The target was the HTH binding protein from Tsarbombavirus: MFTMTNKKAAKSTATPKRMKKYRMDKGLTIYDLAKRLGVDHSSICNWENGQKYPRRGNLMALEDVLEASYRELFEDLTPEEIVEIDDRRYKRGQA

The starting nanobody, numbered sequentially along its chain, was: QVQLQESGGGLVQAGGSLRLSCTTSGLKGRDYVLSWFRQAPGEEREFVGAIIVSTGRTDYADSVKGRFTISRDNAKNTFYLQMNSLKTEDTAVYYCAAIEFLPDSDGSFRSYWGQGTQVTVSS

Here is the predicted structure of the unmutated complex.
């Protein structure tokens, strides 16, 4: 147990980015978005969870597809937004 | 295996206070949102409040802001919902849920739910 020396693990905790909400609002899966951008789906996952950020070319394409700015896309989701996104899945299952 | 269990519900007079607990297991080392919901008979489940465990950031429903507070114990396996200035309309079954940020091929979150604890506020 070496929590004081494990500063890299603390940096691995990232709040999901609002990009996820914008993508879901458009009805796109991670695979749909990856296909439109010509990237591997793992790139979409990494961007949405804040582990990586797109370079300029991919960022511009992402902004175009999701119709939102970099600043809007890469804000952290709020606790309430995370709950609402999860609840959408529950309500769809009820339908 | 992730498990959540609520406790601390009961009967309380309007204007009073009550503290609910949510004990978690199976989530050590993971990042997630711990959320409280409530459901009164004949009504849809209502969001009460939530905390992102890694940052401590909280949100609350407008109906409970300033009255309810989410906190976490030092061992980090129990979350609390402190409910102050209780009103009869706060009467409900209260649930805790954990929403885990998993890398998933479709980008979905995964959620786990407790069984609920009854809170009854009498006038």
């Amino acid at each position: 147990m070496f929590t004081m020396t494990n500063k890299k693990a603390a940096k691995s905790t990232a709040t999901p980015k609002r990009m996820k909400k914008y993508r879901m609002d458009k009805g796109l899966t991670i695979y749909d978005l990856a296909k439109r951008l010509g990237v591997d789906h793992s790139s979409i996952c990494n961007w949405e969870n804040g582990q990586k950020y797109p370079r300029r070319g991919n960022l511009m394409a992402l902004e175009d597809v999701l119709e939102a700015s970099y600043r809007e896309l890469f804000e952290d989701l709020t606790p309430e937004e995370i709950v609402e996104i999860d609840d959408r899945r529950y309500k769809r299952g009820q339908a | 295996q992730v498990q959540l269990q609520e406790s601390g519900g009961g009967l309380v007079q309007a204007g009073g206070s009550l503290r609910l607990s949510c004990t978690t297991s199976g989530l050590k080392g993971r990042d997630y949102v711990l959320s409280w919901f409530r459901q009164a008979p004949g009504e849809e489940r209502e969001f009460v409040g939530a905390i992102i465990v890694s940052t401590g950031r909280t949100d609350y429903a407008d109906s409970v802001k300033g009255r309810f507070t989410i906190s976490r114990d030092n061992a980090k396996n129990t979350f609390y919902l402190q409910m102050n200035s209780l009103k009869t309309e706060d009467t409900a079954v209260y649930y805790c849920a954990a929403i885990e940020f998993l890398p998933d091929s479709d980008g979905s979150f995964r959620s786990y739910w407790g069984q609920g604890t009854q809170v009854t506020v009498s006038s």

All structures and effects on binding described here were computed, not measured.

## Design 1: position 31

Replacing Asp31 with Asn in the binder's CDR1 was predicted to be neutral. Asp31 had only grazed the target's Thr13 and Ala14. Asn31 rested against both and, having an amide that can donate hydrogen bonds, bonded to the Ala14 backbone. This closer contact brought no clear gain, so the starting design was kept.

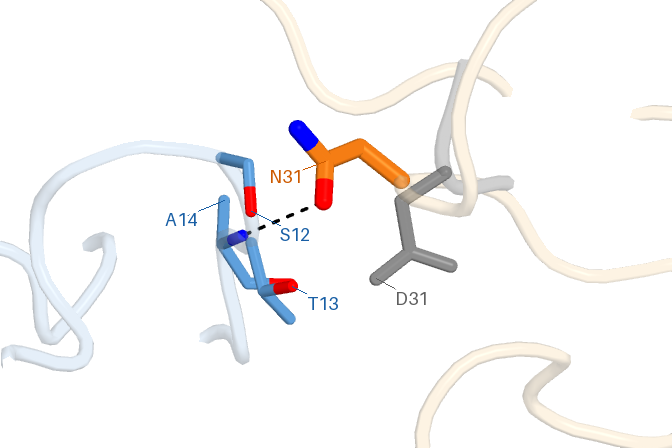
Asp31 to Asn near Ser12, Thr13 and Ala14, with the old side chain gray, the new one orange and target residues blue. Dashes in these pictures mark polar contacts in a single prediction; the discussion ignores those that don't recur across predictions.

## Design 2: position 99

Ile99 to Val, in CDR3, was predicted to weaken binding and was dropped. Ile99 lay against Ile82, Val83 and Asp86 on a target helix. Valine, one carbon shorter, no longer reached Val83, which probably left this nonpolar patch less well covered.

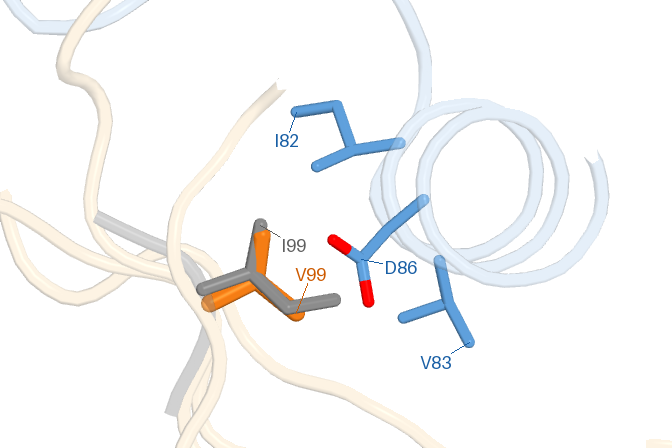
Ile99 to Val beside the target's Ile82, Val83 and Asp86.

## Design 3: positions 101, 104, 105 and 111

Four CDR3 replacements, Phe101 to Met, Asp104 to Gly, Ser105 to Ile and Ser111 to Glu, were together predicted to be highly deleterious and were discarded. No reliable binding arrangement emerged. Phe101 had touched the target's Pro16 and Ile82, and Ser111 had hydrogen-bonded to its Asp86. A glutamate near that aspartate may have been repelled, though no single replacement could be blamed.

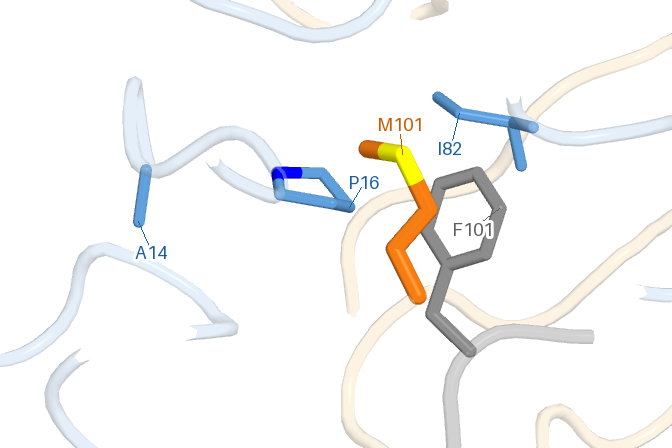
Phe101 to Met with the target's Ala14, Pro16 and Ile82.

## Design 4: positions 50 and 101

Ala50 to Val in CDR2, with Phe101 to Leu in CDR3, was expected to reduce affinity, and neither was retained. Val50 added the target's Val83 to its contact with Pro79, while Leu101 still met Pro16 and Ile82. However, the binder's Ile52 lost touch with Ile82, and its Asp59 lost a hydrogen bond to Thr78. Extra bulk at one site may have disturbed its neighbours.

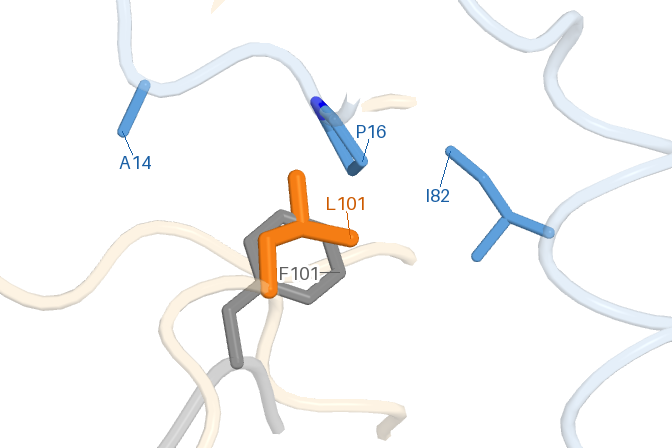
Phe101 to Leu with the target's Ala14, Pro16 and Ile82.

## Design 5: positions 52 and 104

Ile52 to Val in CDR2 and Asp104 to Glu in CDR3 were jointly predicted to destabilize the complex, so the starting design stayed. Val52 kept the target's Pro79 but lost Ile82, and Glu104 remained peripheral. The binder's Phe101 traded Ile82 for Asn49, and its Asp59 stopped bonding to Thr78. Uncovering Ile82 with little in return was a plausible cost.

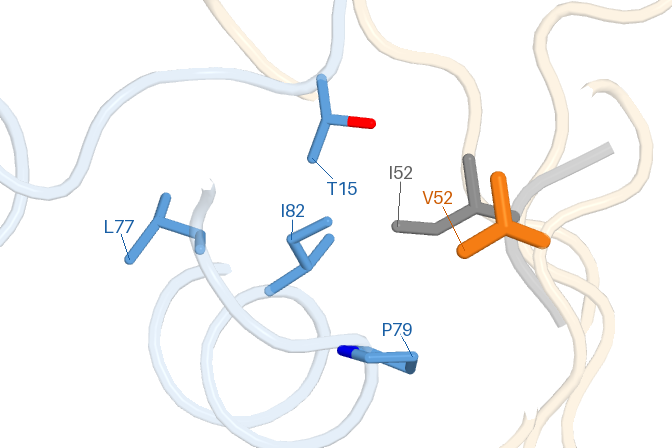
Ile52 to Val near the target's Thr15, Leu77, Pro79 and Ile82.

## Design 6: position 101

Phe101 to Trp was predicted to strengthen binding, making this the best design so far. Tryptophan preserved the contacts with the target's Pro16 and Ile82, extended to Thr15 and Asn49, and hydrogen-bonded to the Ala14 backbone. The backbone of the binder's Leu102 also bonded to Asn49. The indole ring, with an NH that phenylalanine lacks, seemed suited to a site where nonpolar side chains bordered accessible backbone.

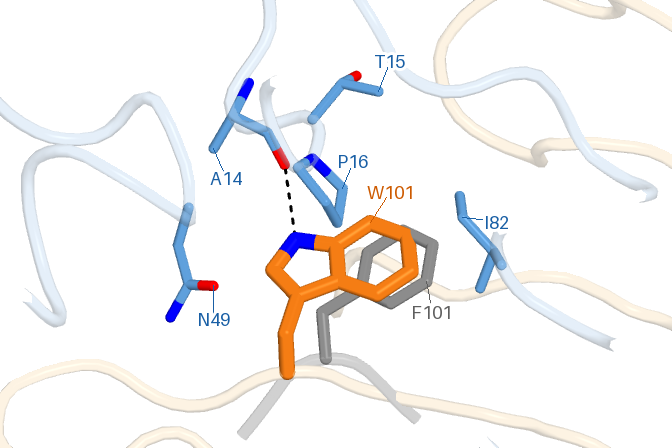
Phe101 to Trp among the target's Ala14, Thr15, Pro16, Asn49 and Ile82.

## Design 7: positions 99 and 109

Ile99 to Trp and Phe109 to Glu, both in CDR3, were predicted to be severely damaging and were set aside. The complex could not be modelled with confidence. Phe109 had covered the target's Pro16, Lys20, Ile82, Ile85 and Asp86, so glutamate would bring charge to a largely nonpolar site beside an acid. Tryptophan may also have been too bulky for the space Ile99 filled.

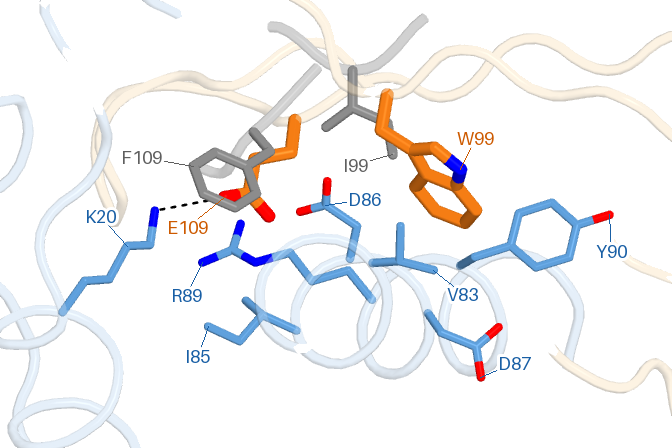
Phe109 to Glu and Ile99 to Trp near the target's Lys20, Val83, Ile85, Asp86 and Arg89.

## Design 8: positions 52, 102, 104 and 110

Ile52 to Gln in CDR2 came with Leu102 to Ser, Asp104 to Tyr and Arg110 to Gln in CDR3. The set was expected to enhance affinity, and all four joined Trp101 in the best design so far.

Gln52 exchanged nonpolar contact with the target's Pro79 and Ile82 for a hydrogen bond to Thr15, while the binder's Val33 picked up Pro79. Ser102 kept the backbone bond to the target's Asn49, Tyr104 gave up the aspartate's bonds to Asn46, and Gln110 stayed marginal. The Thr15 bond may have helped, but this design did not isolate it.

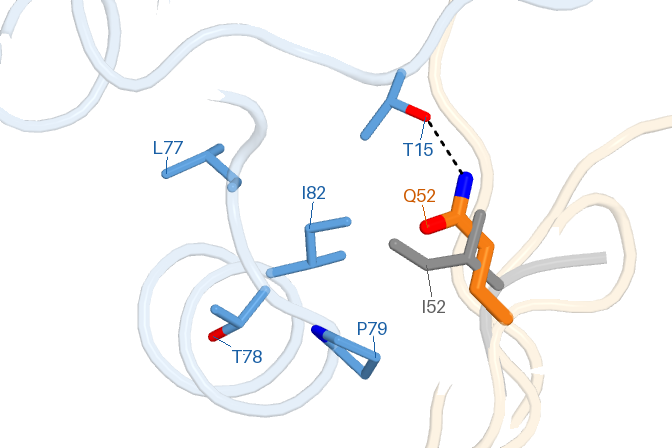
Ile52 to Gln near the target's Thr15, Leu77, Thr78, Pro79 and Ile82.

## Design 9: position 101

Returning Trp101 to Phe was predicted to be deleterious, so tryptophan stayed. Phenylalanine still touched the target's Pro16 and Ile82 but could not bond to the Ala14 backbone, and the binder's Ser102 lost its backbone bond to Asn49. This suggested that tryptophan supplied more than nonpolar surface.

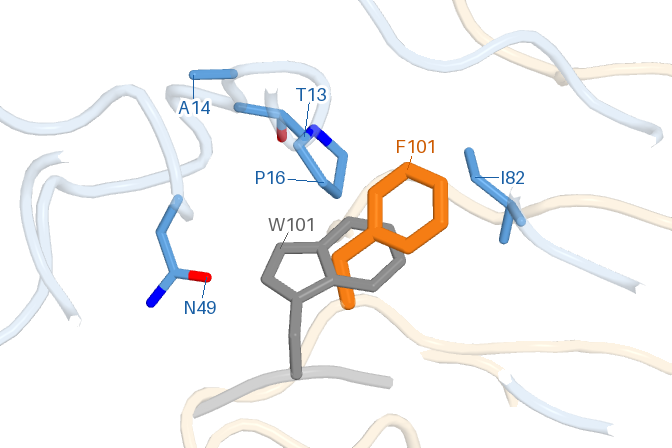
Trp101 to Phe with the target's Thr13, Ala14, Pro16, Asn49 and Ile82.

## Design 10: positions 54, 101, 103 and 108

Ser54 to Gly in CDR2, plus Trp101 to Leu, Pro103 to Ser and Ser108 to Gly in CDR3, was predicted to weaken binding and was not adopted. Leu101 lacked the bond to the target's Ala14, and Ser103 lost proline's contact with Gln51. The binder shifted, and its Asp106 formed a salt bridge with the target's Arg23, apparently too little to compensate. Removing proline and adding glycine may also have loosened CDR3.

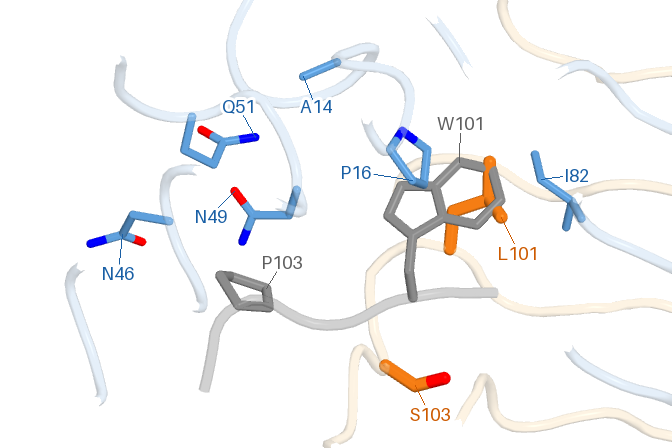
Trp101 to Leu and Pro103 to Ser near the target's Ala14, Pro16, Asn49, Gln51 and Ile82.

## Design 11: positions 52 and 101

Restoring both Gln52 to Ile and Trp101 to Phe was expected to reduce affinity sharply, and design 8 remained the best design so far. Ile52 regained the target's Pro79 and Ile82, but the hydrogen bonds to Thr15 and Ala14 disappeared. The predicted loss exceeded that of Phe101 alone, suggesting that glutamine's polar contact served position 52 better than isoleucine's packing.

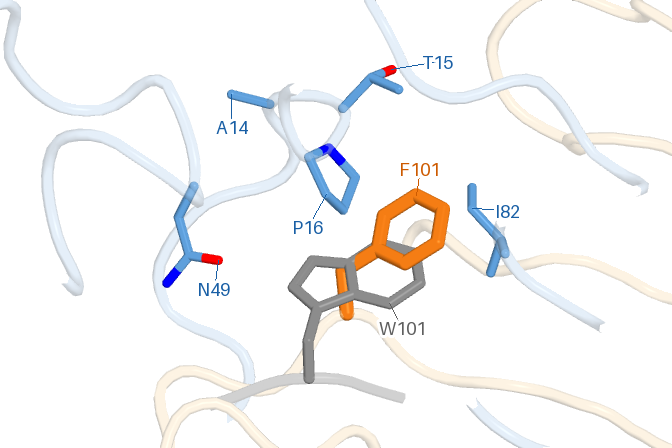
Trp101 to Phe with the target's Ala14, Thr15, Pro16, Asn49 and Ile82.

## Design 12: positions 33, 35, 99 and 108

Val33 to Asp and Ser35 to Thr in CDR1, with Ile99 to Met and Ser108 to Thr in CDR3, were predicted to destabilize the complex greatly and were abandoned. The binder found no dependable placement. Val33 had sat against the target's Pro79 and Ile82, and Ile99 against Ile82, Val83 and Asp86. Burying aspartate on that nonpolar surface was a likely, though unisolated, penalty.

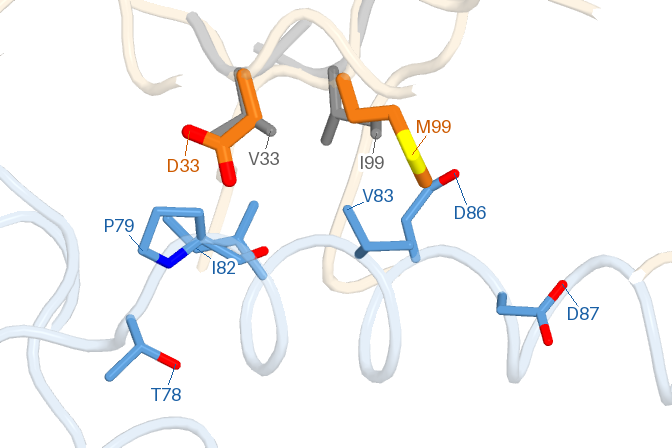
Val33 to Asp and Ile99 to Met, laid onto the earlier pose, near the target's Pro79, Ile82, Val83 and Asp86.

## Design 13: positions 31 and 106

Asp31 to Asn in CDR1 and Asp106 to Ser in CDR3 were predicted to be beneficial, and both entered the best design so far. Asn31 hydrogen-bonded to the target's backbone at Ser12 and Ala14. Whereas Asp106 had only brushed the target, Ser106 nestled against Cys45 and Glu48 and bonded to Lys20 and Glu48. The binder's Tyr104 also settled against the target's Ala10 and Ser12.

A small, uncharged hydroxyl could probably approach Glu48 more easily than a carboxylate. Asn31 alone had made no clear difference in design 1, but in another background, so the credit could not be divided.

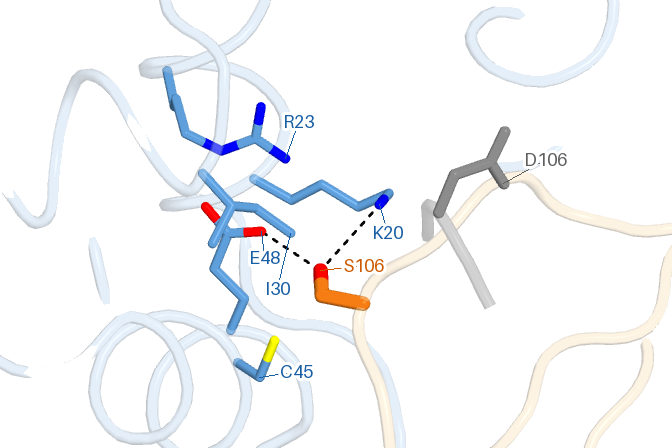
Asp106 to Ser, with the old binder laid onto the new pose, near the target's Lys20, Arg23, Ile30, Cys45 and Glu48.

## Design 14: positions 104 and 107

In CDR3, Tyr104 to Leu with Gly107 to Val was predicted to be damaging and went no further. Leu104 made only faint contact where tyrosine had lain along the target's Ala10 and Ser12. Val107 lost glycine's backbone bond to the target's Lys20, and the binder's Ser106 also released that lysine. The loop may have needed a backbone shape that glycine adopts more readily than branched valine.

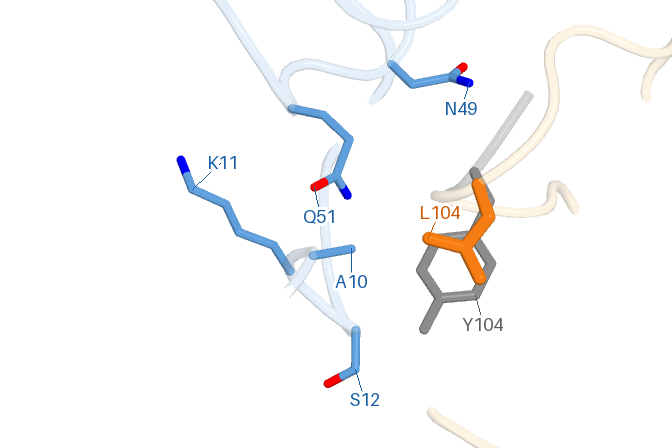
Tyr104 to Leu near the target's Ala10, Lys11, Ser12, Asn49 and Gln51.

## Design 15: positions 35 and 109

Ser35 to Thr in CDR1 and Phe109 to Tyr in CDR3 were expected to reduce affinity and were left out. Thr35 gained firmer contact with the target's Val83. Tyr109 added a backbone bond to Arg89 but lost Pro16, and the binder's Ile99 slipped off Ile82. The tyrosine hydroxyl may have fitted this mostly nonpolar site poorly.

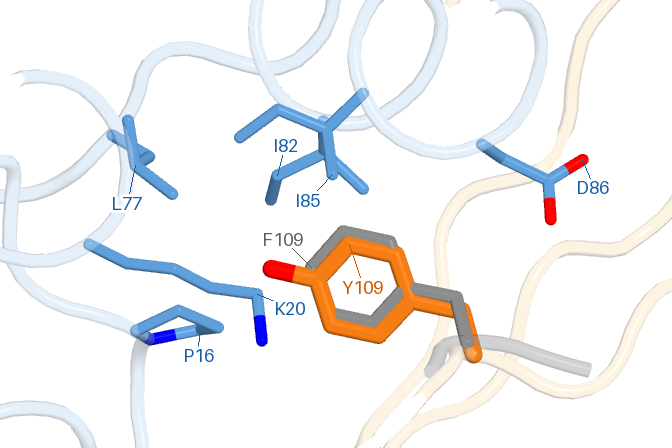
Phe109 to Tyr among the target's Pro16, Lys20, Leu77, Ile82, Ile85 and Asp86.

## Design 16: positions 31, 33, 104 and 109

Asn31 to Val and Val33 to Ala in CDR1, alongside Tyr104 to Lys and Phe109 to Tyr in CDR3, were predicted to weaken binding greatly. None was kept. The binder moved, leaving Val31 and Lys104 without lasting contacts. Ala33 lost the target's Ile82, and Tyr109 lost Pro16, Lys20 and Ile85. Polar anchoring and nonpolar packing seemed to erode together.

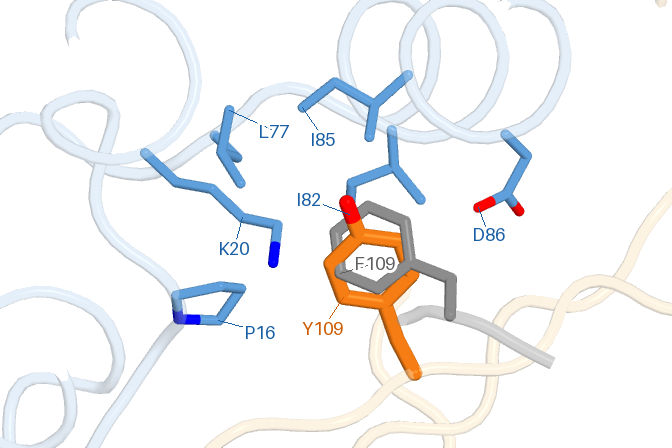
Phe109 to Tyr with the target's Pro16, Lys20, Leu77, Ile82, Ile85 and Asp86.

## Design 17: position 59

Asp59 to Leu, in CDR2, was predicted to be strongly deleterious, so aspartate remained. Leucine still touched the target's Pro79 and Glu80 and removed a negative charge near Glu80. However, it could not hydrogen-bond to Thr78 or the Glu80 backbone, and the binder's Asn31 lost its bonds too. Aspartate probably capped the start of the target helix, where backbone NH groups favor an acceptor, and this apparently outweighed the repulsion.

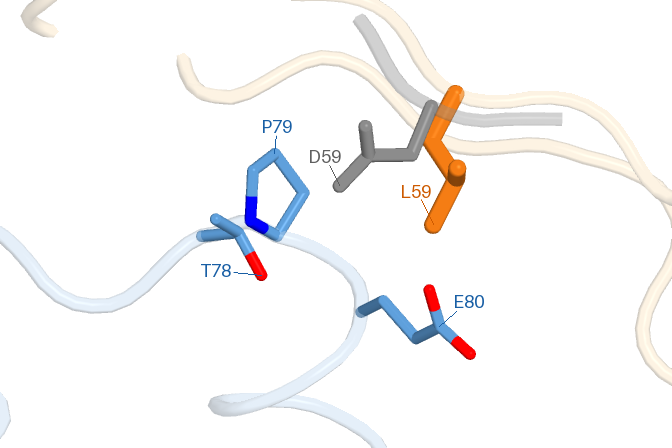
Asp59 to Leu beside the target's Thr78, Pro79 and Glu80.

## Design 18: positions 31 and 101

Asn31 to Tyr with Trp101 to Ile was predicted to destabilize the complex markedly and was not carried forward. Tyr31 merely skimmed the target's Ala14, while Ile101 kept Pro16 and Ile82. Neither bonded to the backbone of the target's Ser12 to Ala14 stretch, which probably left that loop poorly held.

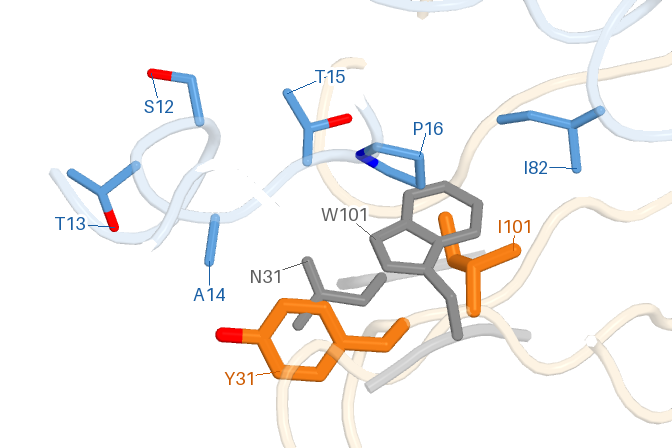
Trp101 to Ile and Asn31 to Tyr near the target's Ser12, Thr13, Ala14, Thr15, Pro16 and Ile82.

## The final design

Design 13 was the best overall, with a confidently modelled interface and binding predicted to be much stronger than at the start. It carried Asn31, Gln52, Trp101, Ser102, Tyr104, Ser106 and Gln110.

Its sequence was: QVQLQESGGGLVQAGGSLRLSCTTSGLKGRNYVLSWFRQAPGEEREFVGAIQVSTGRTDYADSVKGRFTISRDNAKNTFYLQMNSLKTEDTAVYYCAAIEWSPYSSGSFQSYWGQGTQVTVSS

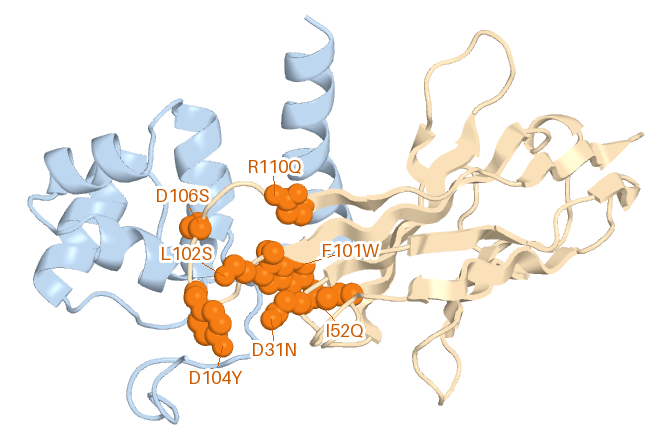
The whole final complex, with the target pale blue, the binder pale orange and side chains that differ from the start as orange spheres.

## What the predictions favored

The predictions favored a snug nonpolar cover for the target's Pro16, Pro79, Ile82, Val83 and Ile85, supplied by the binder's Val33, Ile99, Trp101 and Phe109 and its framework residues Phe37 and Phe47.

Around that core, they favored well-placed hydrogen bonds. The best-supported choices were Trp101, reaching the target's Ala14 backbone, and Asp59, accepting bonds at Thr78 and Glu80. The binder's amides Asn31 and Gln52 suited the target's loop from Ser12 to Thr15, and its small Ser106 and Gly107 suited the area around Lys20 and Glu48, although these were less cleanly isolated.

The predictions argued against shortening the binder's Ile99, making position 59 hydrophobic, or putting a purely nonpolar residue at 101. With less certainty, they also disfavored acids at 33 or 109, tyrosine at 109 and a branched side chain at 107.